# Reshaping a nanobody against a DUF3489 protein

The nanobody covers a mixed surface on a DUF3489 domain-containing protein from Rhodobacterales: one face of a helix, neighboring strands and a partly hydrophobic stretch near the C-terminus. All structures and binding outcomes here are computed predictions, and none is an experimental measurement.

Target: MAISTQKRAPRSNAGAGGRITKKDQLIKLLGQKNGADIKAISDKFGWQLHSTRAALSGLRKAGYELDTQKLEGKPARYTILSIPPLAEVQLDAA

Starting nanobody: DVQLVESGGGLVQPGGSLRLSCAASESSFSDYFMAWYRQGPGEQRELVAVITTNDKIRYADSVKGRFTISRDNAKNMVYLLMSNLRPEDTAVYYCNRIFYEPWGQGTQVTVSS

The two are predicted to dock like this:
């Protein structure tokens, strides 16, 4: 498979501080040692629960392995256990 | 914020080895996915290796079998052991928490005969 070597300058919407997608922000959040529960994820991104669940499902489909902790009476907590092969990890998918 | 200091780069002949080091001033690397990136002349910065909080590891196909990422949580250090170096490995190498900013200065690796 030919890999493009074409150099691209960052677009104006990806400034010097590096704009990352909501998917990337979710990966950052769940990649920390303790992850986050589904309510905290929803609150951080301004999502309804069903949107949060869809985003988590999207990560699994993209090859991320998620640990899900469900304790009685507590919101589900998610942590990333592994990532997909690096060719599939997008650094600036915006 | 976290300051990242990469070191260990240099000029090396093809087939040689180098060990890069990454230190942080304040953050515990054990709490984050840590990565090595590289940027060759005129190229985009690319991921080279990632180590997760559970010590699971991924490498770019171009370096698999030749590079080894590791961390020492007691010293808050991340390393990249590079073996069997090739001219195409010439780049500035950076470490960071995955998807985080800012970047350190990087360390230059030059592989030339």

Numbering is sequential along each chain, not by an antibody scheme. At the start, binder F99 and Y100 in CDR3 lie against the target helix around K28. Binder D31 meets target K33, binder K56 pairs with target E65, and binder V50 and R58 cover target I83 and L86.

## F33I, T53V, K56R

What do these substitutions in CDR1 and CDR2 change?

Result: The variant is predicted to bind far better and becomes the best design so far. R56 keeps the salt bridge to target E65 and adds packing against target L81 and S82. V53 settles against target K33, the smaller I33 gives up target I80 and I83, and binder T52 gains a hydrogen bond to the target's L81 backbone. A closer CDR2 fit may explain the gain, though no substitution is isolated.

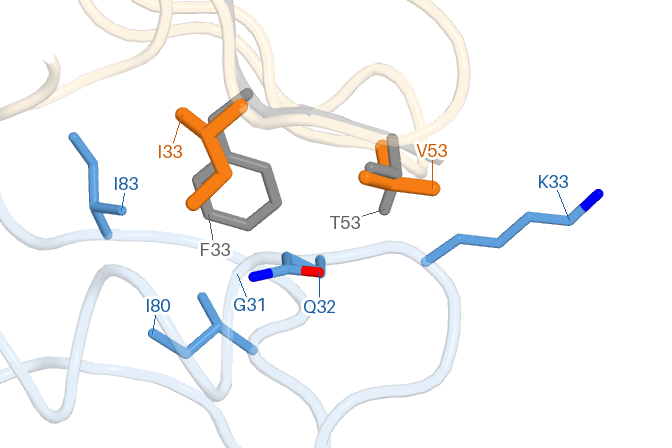
F33I and T53V near target G31, K33 and I83, with old side chains gray, new ones orange and target residues blue. The close-ups each come from a single predicted structure, whose polar contacts are dashed; the discussion ignores those that don't recur across predictions.

## F99Y

What happens when the ring facing the target helix gains a hydroxyl?

Result: F99Y is predicted to improve binding and is kept. Tyrosine retains the helix packing, hydrogen-bonds to target D24 and K28, and reaches target I20, L91 and D92. Binder Y37 and I98 also gain contacts with target L91, suggesting a better-held C-terminal tail.

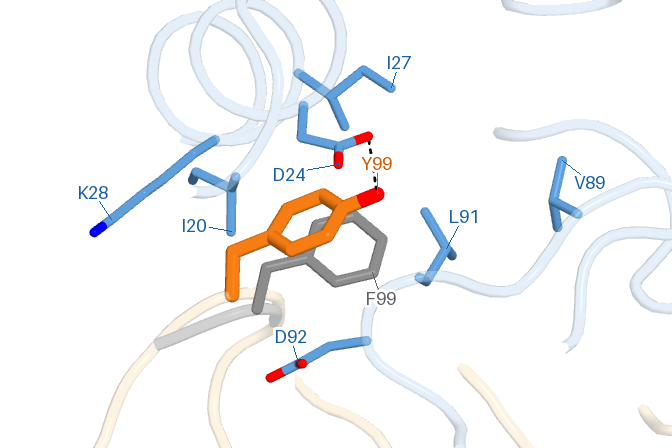
F99Y among target I20, D24, K28 and L91.

## D31Y, N54E, R56G

How does rearranging the charges of CDR1 and CDR2 play out?

Result: The variant scores far below the best design so far, and its placement is too uncertain to read contacts. Glycine cannot supply R56's salt bridge to target E65, one possible cause among the changes.

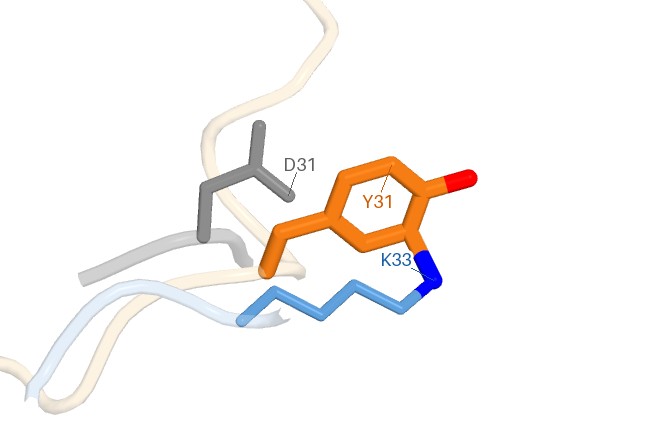
D31Y beside target K33.

## I33L, V53T, Y99F

What if positions 53 and 99 revert while 33 becomes leucine?

Result: Predicted binding is far worse. L33 and T53 still touch target G31 and K33, respectively, but F99 loses the hydrogen bonds and its reach to the target's tail. The missing hydroxyl probably contributes, though its share is unknown.

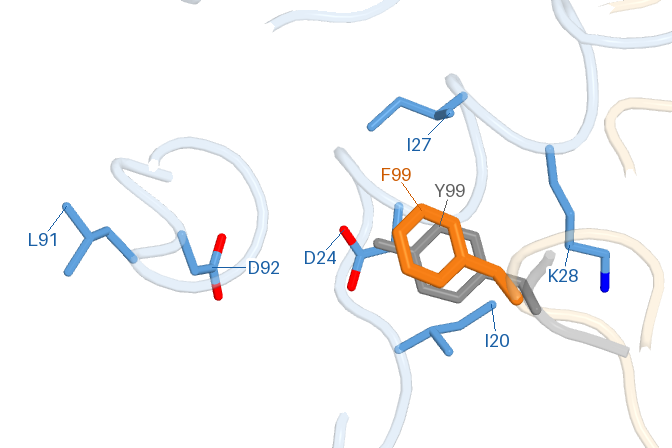
Y99F with target D24, K28, L91 and D92.

## V50L

How does a larger side chain fare over target I83 and L86?

Result: V50L is predicted to impair binding greatly. Leucine touches the same residues, but the pose shifts and framework residues Y37 and L47 lose contacts with target L91. The site apparently has little spare room.

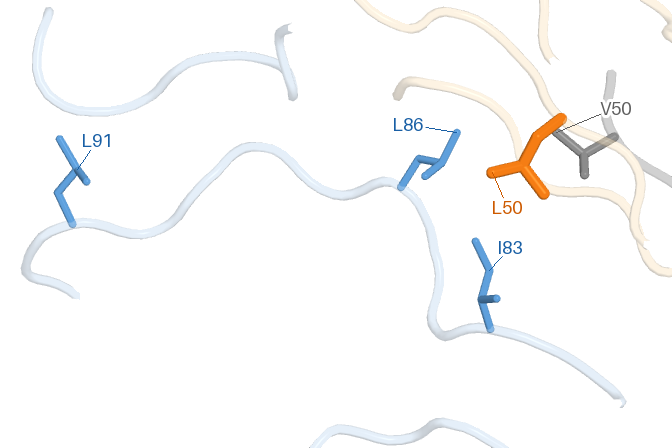
V50L near target I83, L86 and L91.

## S28I, N54A, Y99F

What does Y99F do alongside S28I and N54A?

Result: The variant scores about level with the best design so far and is not kept. I28 makes no steady contact, A54 still touches target L81, and F99 again loses its hydrogen bonds. The other substitutions may offset that loss, but the contacts do not show how.

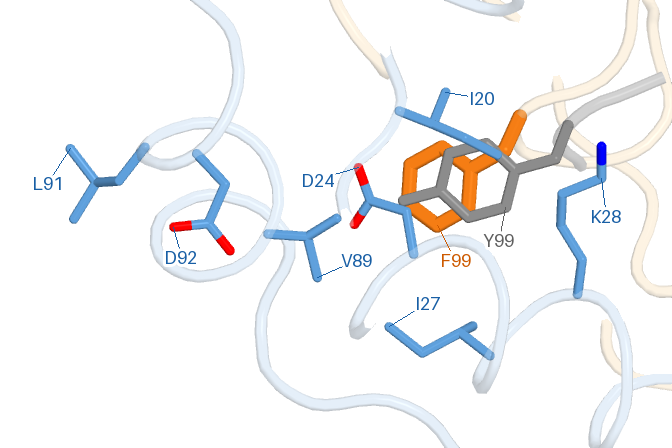
Y99F beside target D24, I27, V89 and L91.

## F29L, M34V, N54A

What comes of shrinking side chains in CDR1 and CDR2?

Result: This variant is predicted to bind better, and all three substitutions carry forward. Binder positions 29 and 34 have no steady target contact, and A54 stays against target L81. Elsewhere, binder Y99 gains hydrogen bonds to the backbone of target Q90 and L91. The effect may be indirect, perhaps through loop shape.

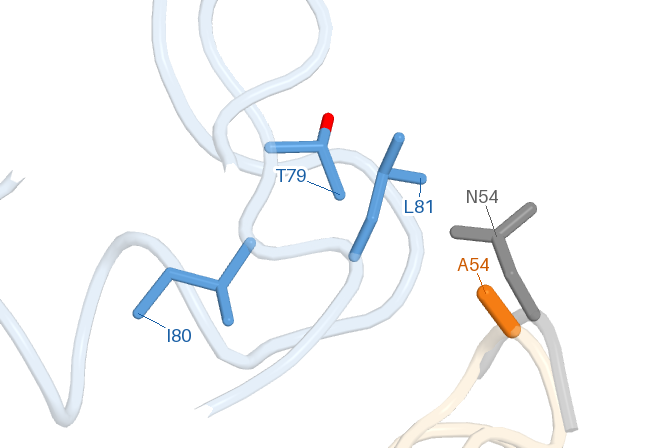
N54A near target T79, I80 and L81.

## V50T, Y99D, Y100W

How do polar residues at 50 and 99 combine with a larger ring at 100?

Result: Predicted binding is far worse, with no reliable pose. Aspartate removes the ring from the target helix and could repel target D24, although the other substitutions may also matter.

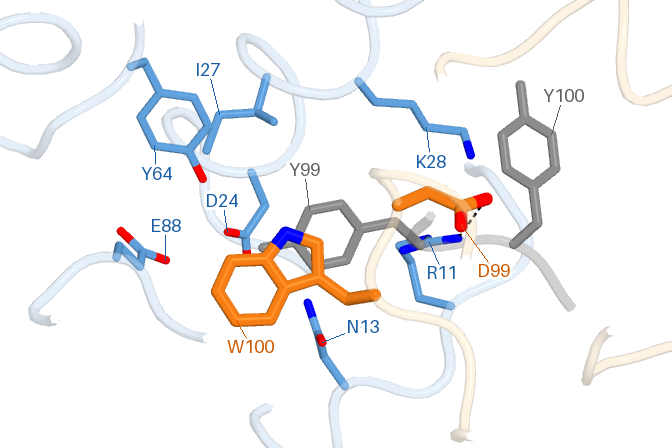
Y99D and Y100W with target D24, I27 and K28.

## V53H, Y100W, E101V

What does histidine in CDR2 do together with a more hydrophobic CDR3?

Result: Predicted binding is essentially unchanged, and the variant is set aside. H53 gains hydrogen bonds to target T79 and the I80 backbone, while W100 loses the bond to target Q32 and V101 leaves target A93. Gains and losses may cancel.

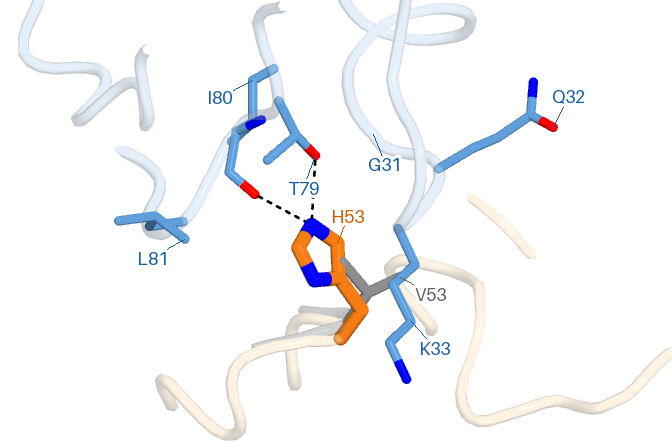
V53H among target K33, T79 and I80.

## Y32Q, Y59L, E101M

What follows from one substitution in each CDR?

Result: The variant scores about the same and is not adopted. Binder position 32 loses its packing on target Q32, L59 only grazes target L86, as tyrosine does, and M101 maintains contact with target A93. These positions seem to tolerate some change.

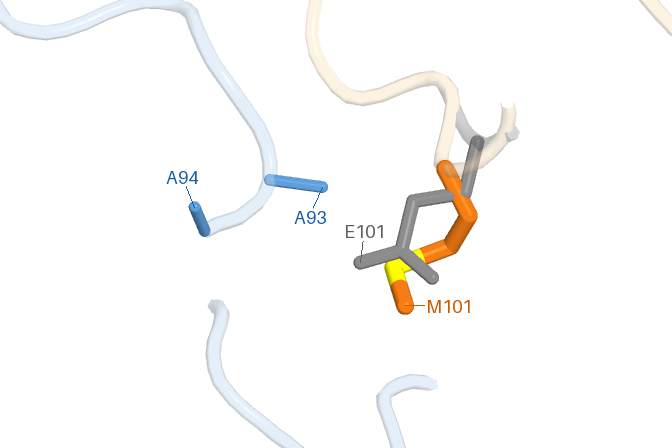
E101M beside target A93 and A94.

## D31L, R58N, Y99R

What if arginine leaves 58 and appears at 99, with leucine at 31?

Result: The combination is predicted to bind worse. L31 preserves the contacts with target K33, but N58 loses target I83, P84 and P85. R99 forms a salt bridge with target D24 yet releases the tail, so the new charge pair apparently cannot cover the losses.

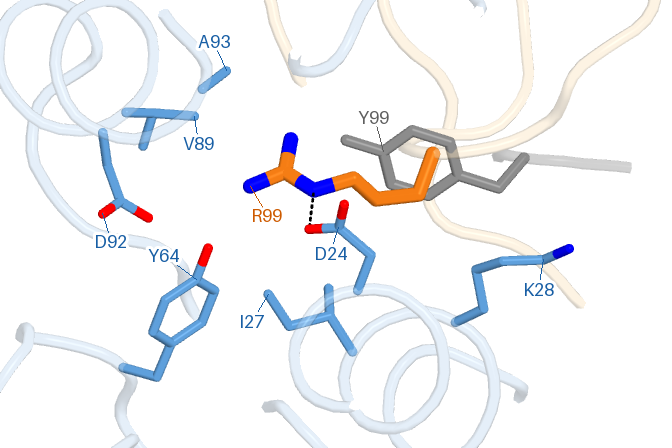
Y99R near target D24, I27 and K28.

## T52V, R58M, Y59G

How does CDR2 fare with fewer polar side chains?

Result: The variant scores far below the best design so far. V52 and M58 lose the hydrogen bonds to the backbone of target L81 and I83, respectively, while position 59 stays peripheral. Neither valine nor methionine has a side-chain donor, a plausible cause, and glycine may also loosen the strand.

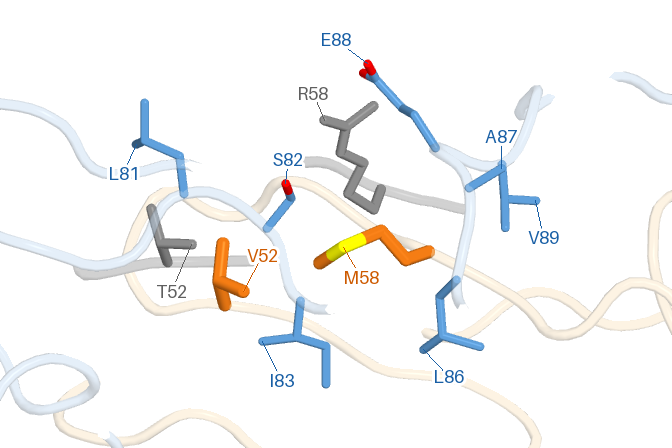
R58M and T52V with target L81, S82, I83 and L86.

## R58L, Y99R, E101V

What does Y99R do with hydrophobic residues at 58 and 101?

Result: Together they are predicted to impair binding severely, and no dependable pose emerges. Removing both R58 and Y99 probably weakens two separate anchors.

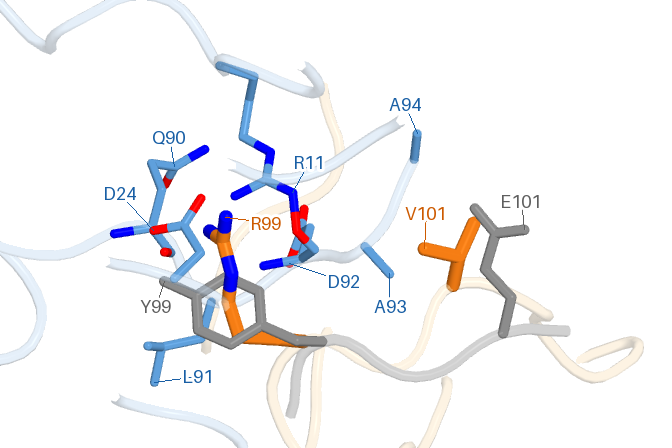
Y99R and E101V, laid onto the earlier design's pose, near target D24, L91 and A93.

## R56Y, R58S, Y99R

What if both CDR2 arginines become neutral while 99 turns positive?

Result: This variant is predicted to bind far worse. Y56 still lies against target L81 and S82 but cannot form the salt bridge to target E65, and S58 retains only target L86. R99 pairs with target D24, seemingly too little compensation.

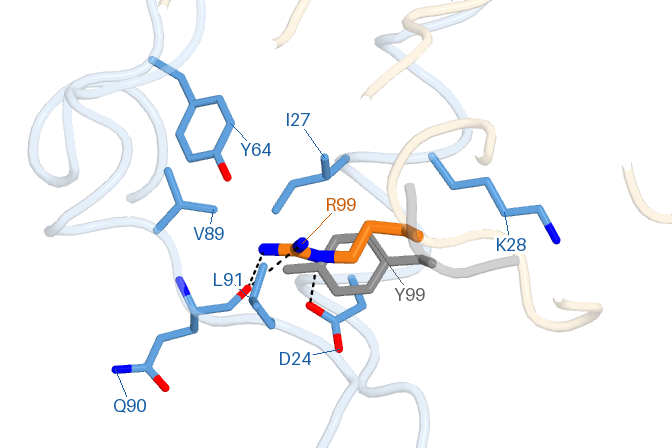
Y99R among target D24, K28 and Q90.

## Y59W, Y99T, E101G

How do a larger residue at 59 and smaller ones in CDR3 compare?

Result: They score far below the best design so far. W59 hardly reaches target L86, T99 loses target I20, K28 and D92, and G101 loses target A93. Threonine is probably too short to replace the ring between helix and tail.

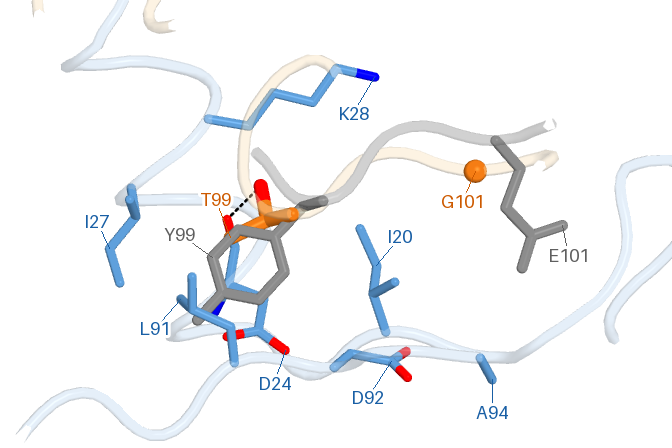
Y99T and E101G near target D24, I27, L91 and A94.

## Y99W

What does a larger aromatic ring at 99 do on its own?

Result: Y99W is predicted to impair binding. Tryptophan still covers target I20, D24, I27 and K28, but loses tyrosine's hydrogen bonds and tail contacts. Extra ring surface appears unable to replace them.

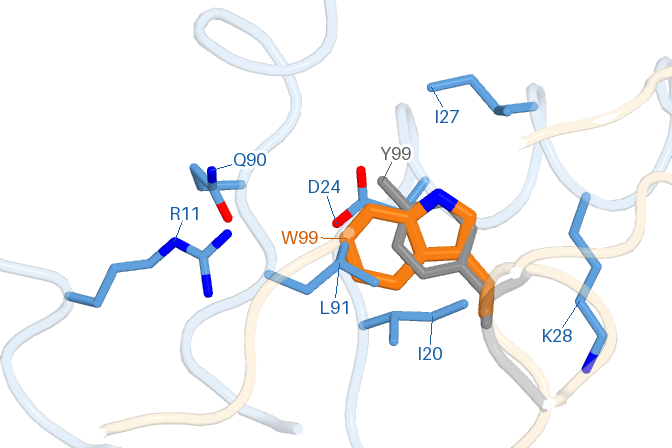
Y99W with target I20, D24, K28 and L91.

## I98Q

What happens when the CDR3 isoleucine beside target L91 turns polar?

Result: Predicted binding is far worse. Glutamine leaves target L91 and only brushes other residues, while binder Y37 loses its hydrogen bond to that leucine's backbone. Hydrophobic packing here likely helps position the tail.

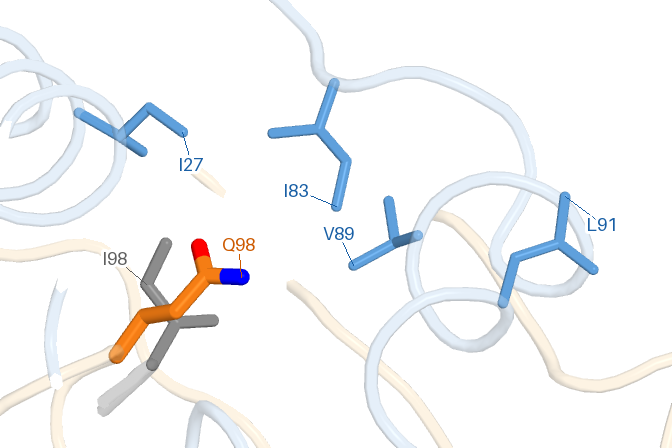
I98Q among target I27, I83, V89 and L91.

## What this target wants from a binder

The best design overall carries F29L, F33I, M34V, T53V, N54A, K56R and F99Y. It is predicted to bind far better than the start, with a confidently modelled interface.

Final nanobody: DVQLVESGGGLVQPGGSLRLSCAASESSLSDYIVAWYRQGPGEQRELVAVITVADRIRYADSVKGRFTISRDNAKNMVYLLMSNLRPEDTAVYYCNRIYYEPWGQGTQVTVSS

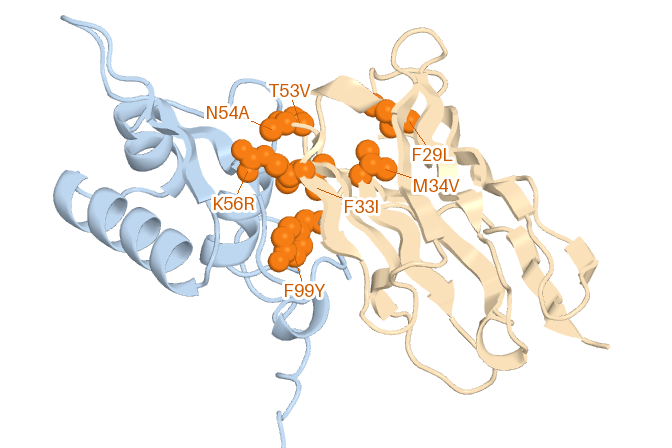
The final complex, with the target pale blue, the binder pale orange and side chains that differ from the start as orange spheres.

The predictions favor a binder that holds the target's helix and tail together. Single substitutions give the clearest evidence: tyrosine at 99 for ring packing and a hydrogen bond to target D24, hydrophobic isoleucine at 98 against target L91, and compact valine at 50 over target I83 and L86.

With less certainty, because the substitutions come in groups, they favor hydrogen-bond donors along the target backbone (binder T52 and R58) and a positive residue at 56 facing target E65. Binder positions 32, 53, 100 and 101 appear more forgiving.

The predictions argue against extra bulk at 50, a polar residue at 98, replacing Y99, or removing the CDR2 side chains that supply those hydrogen bonds and the salt bridge.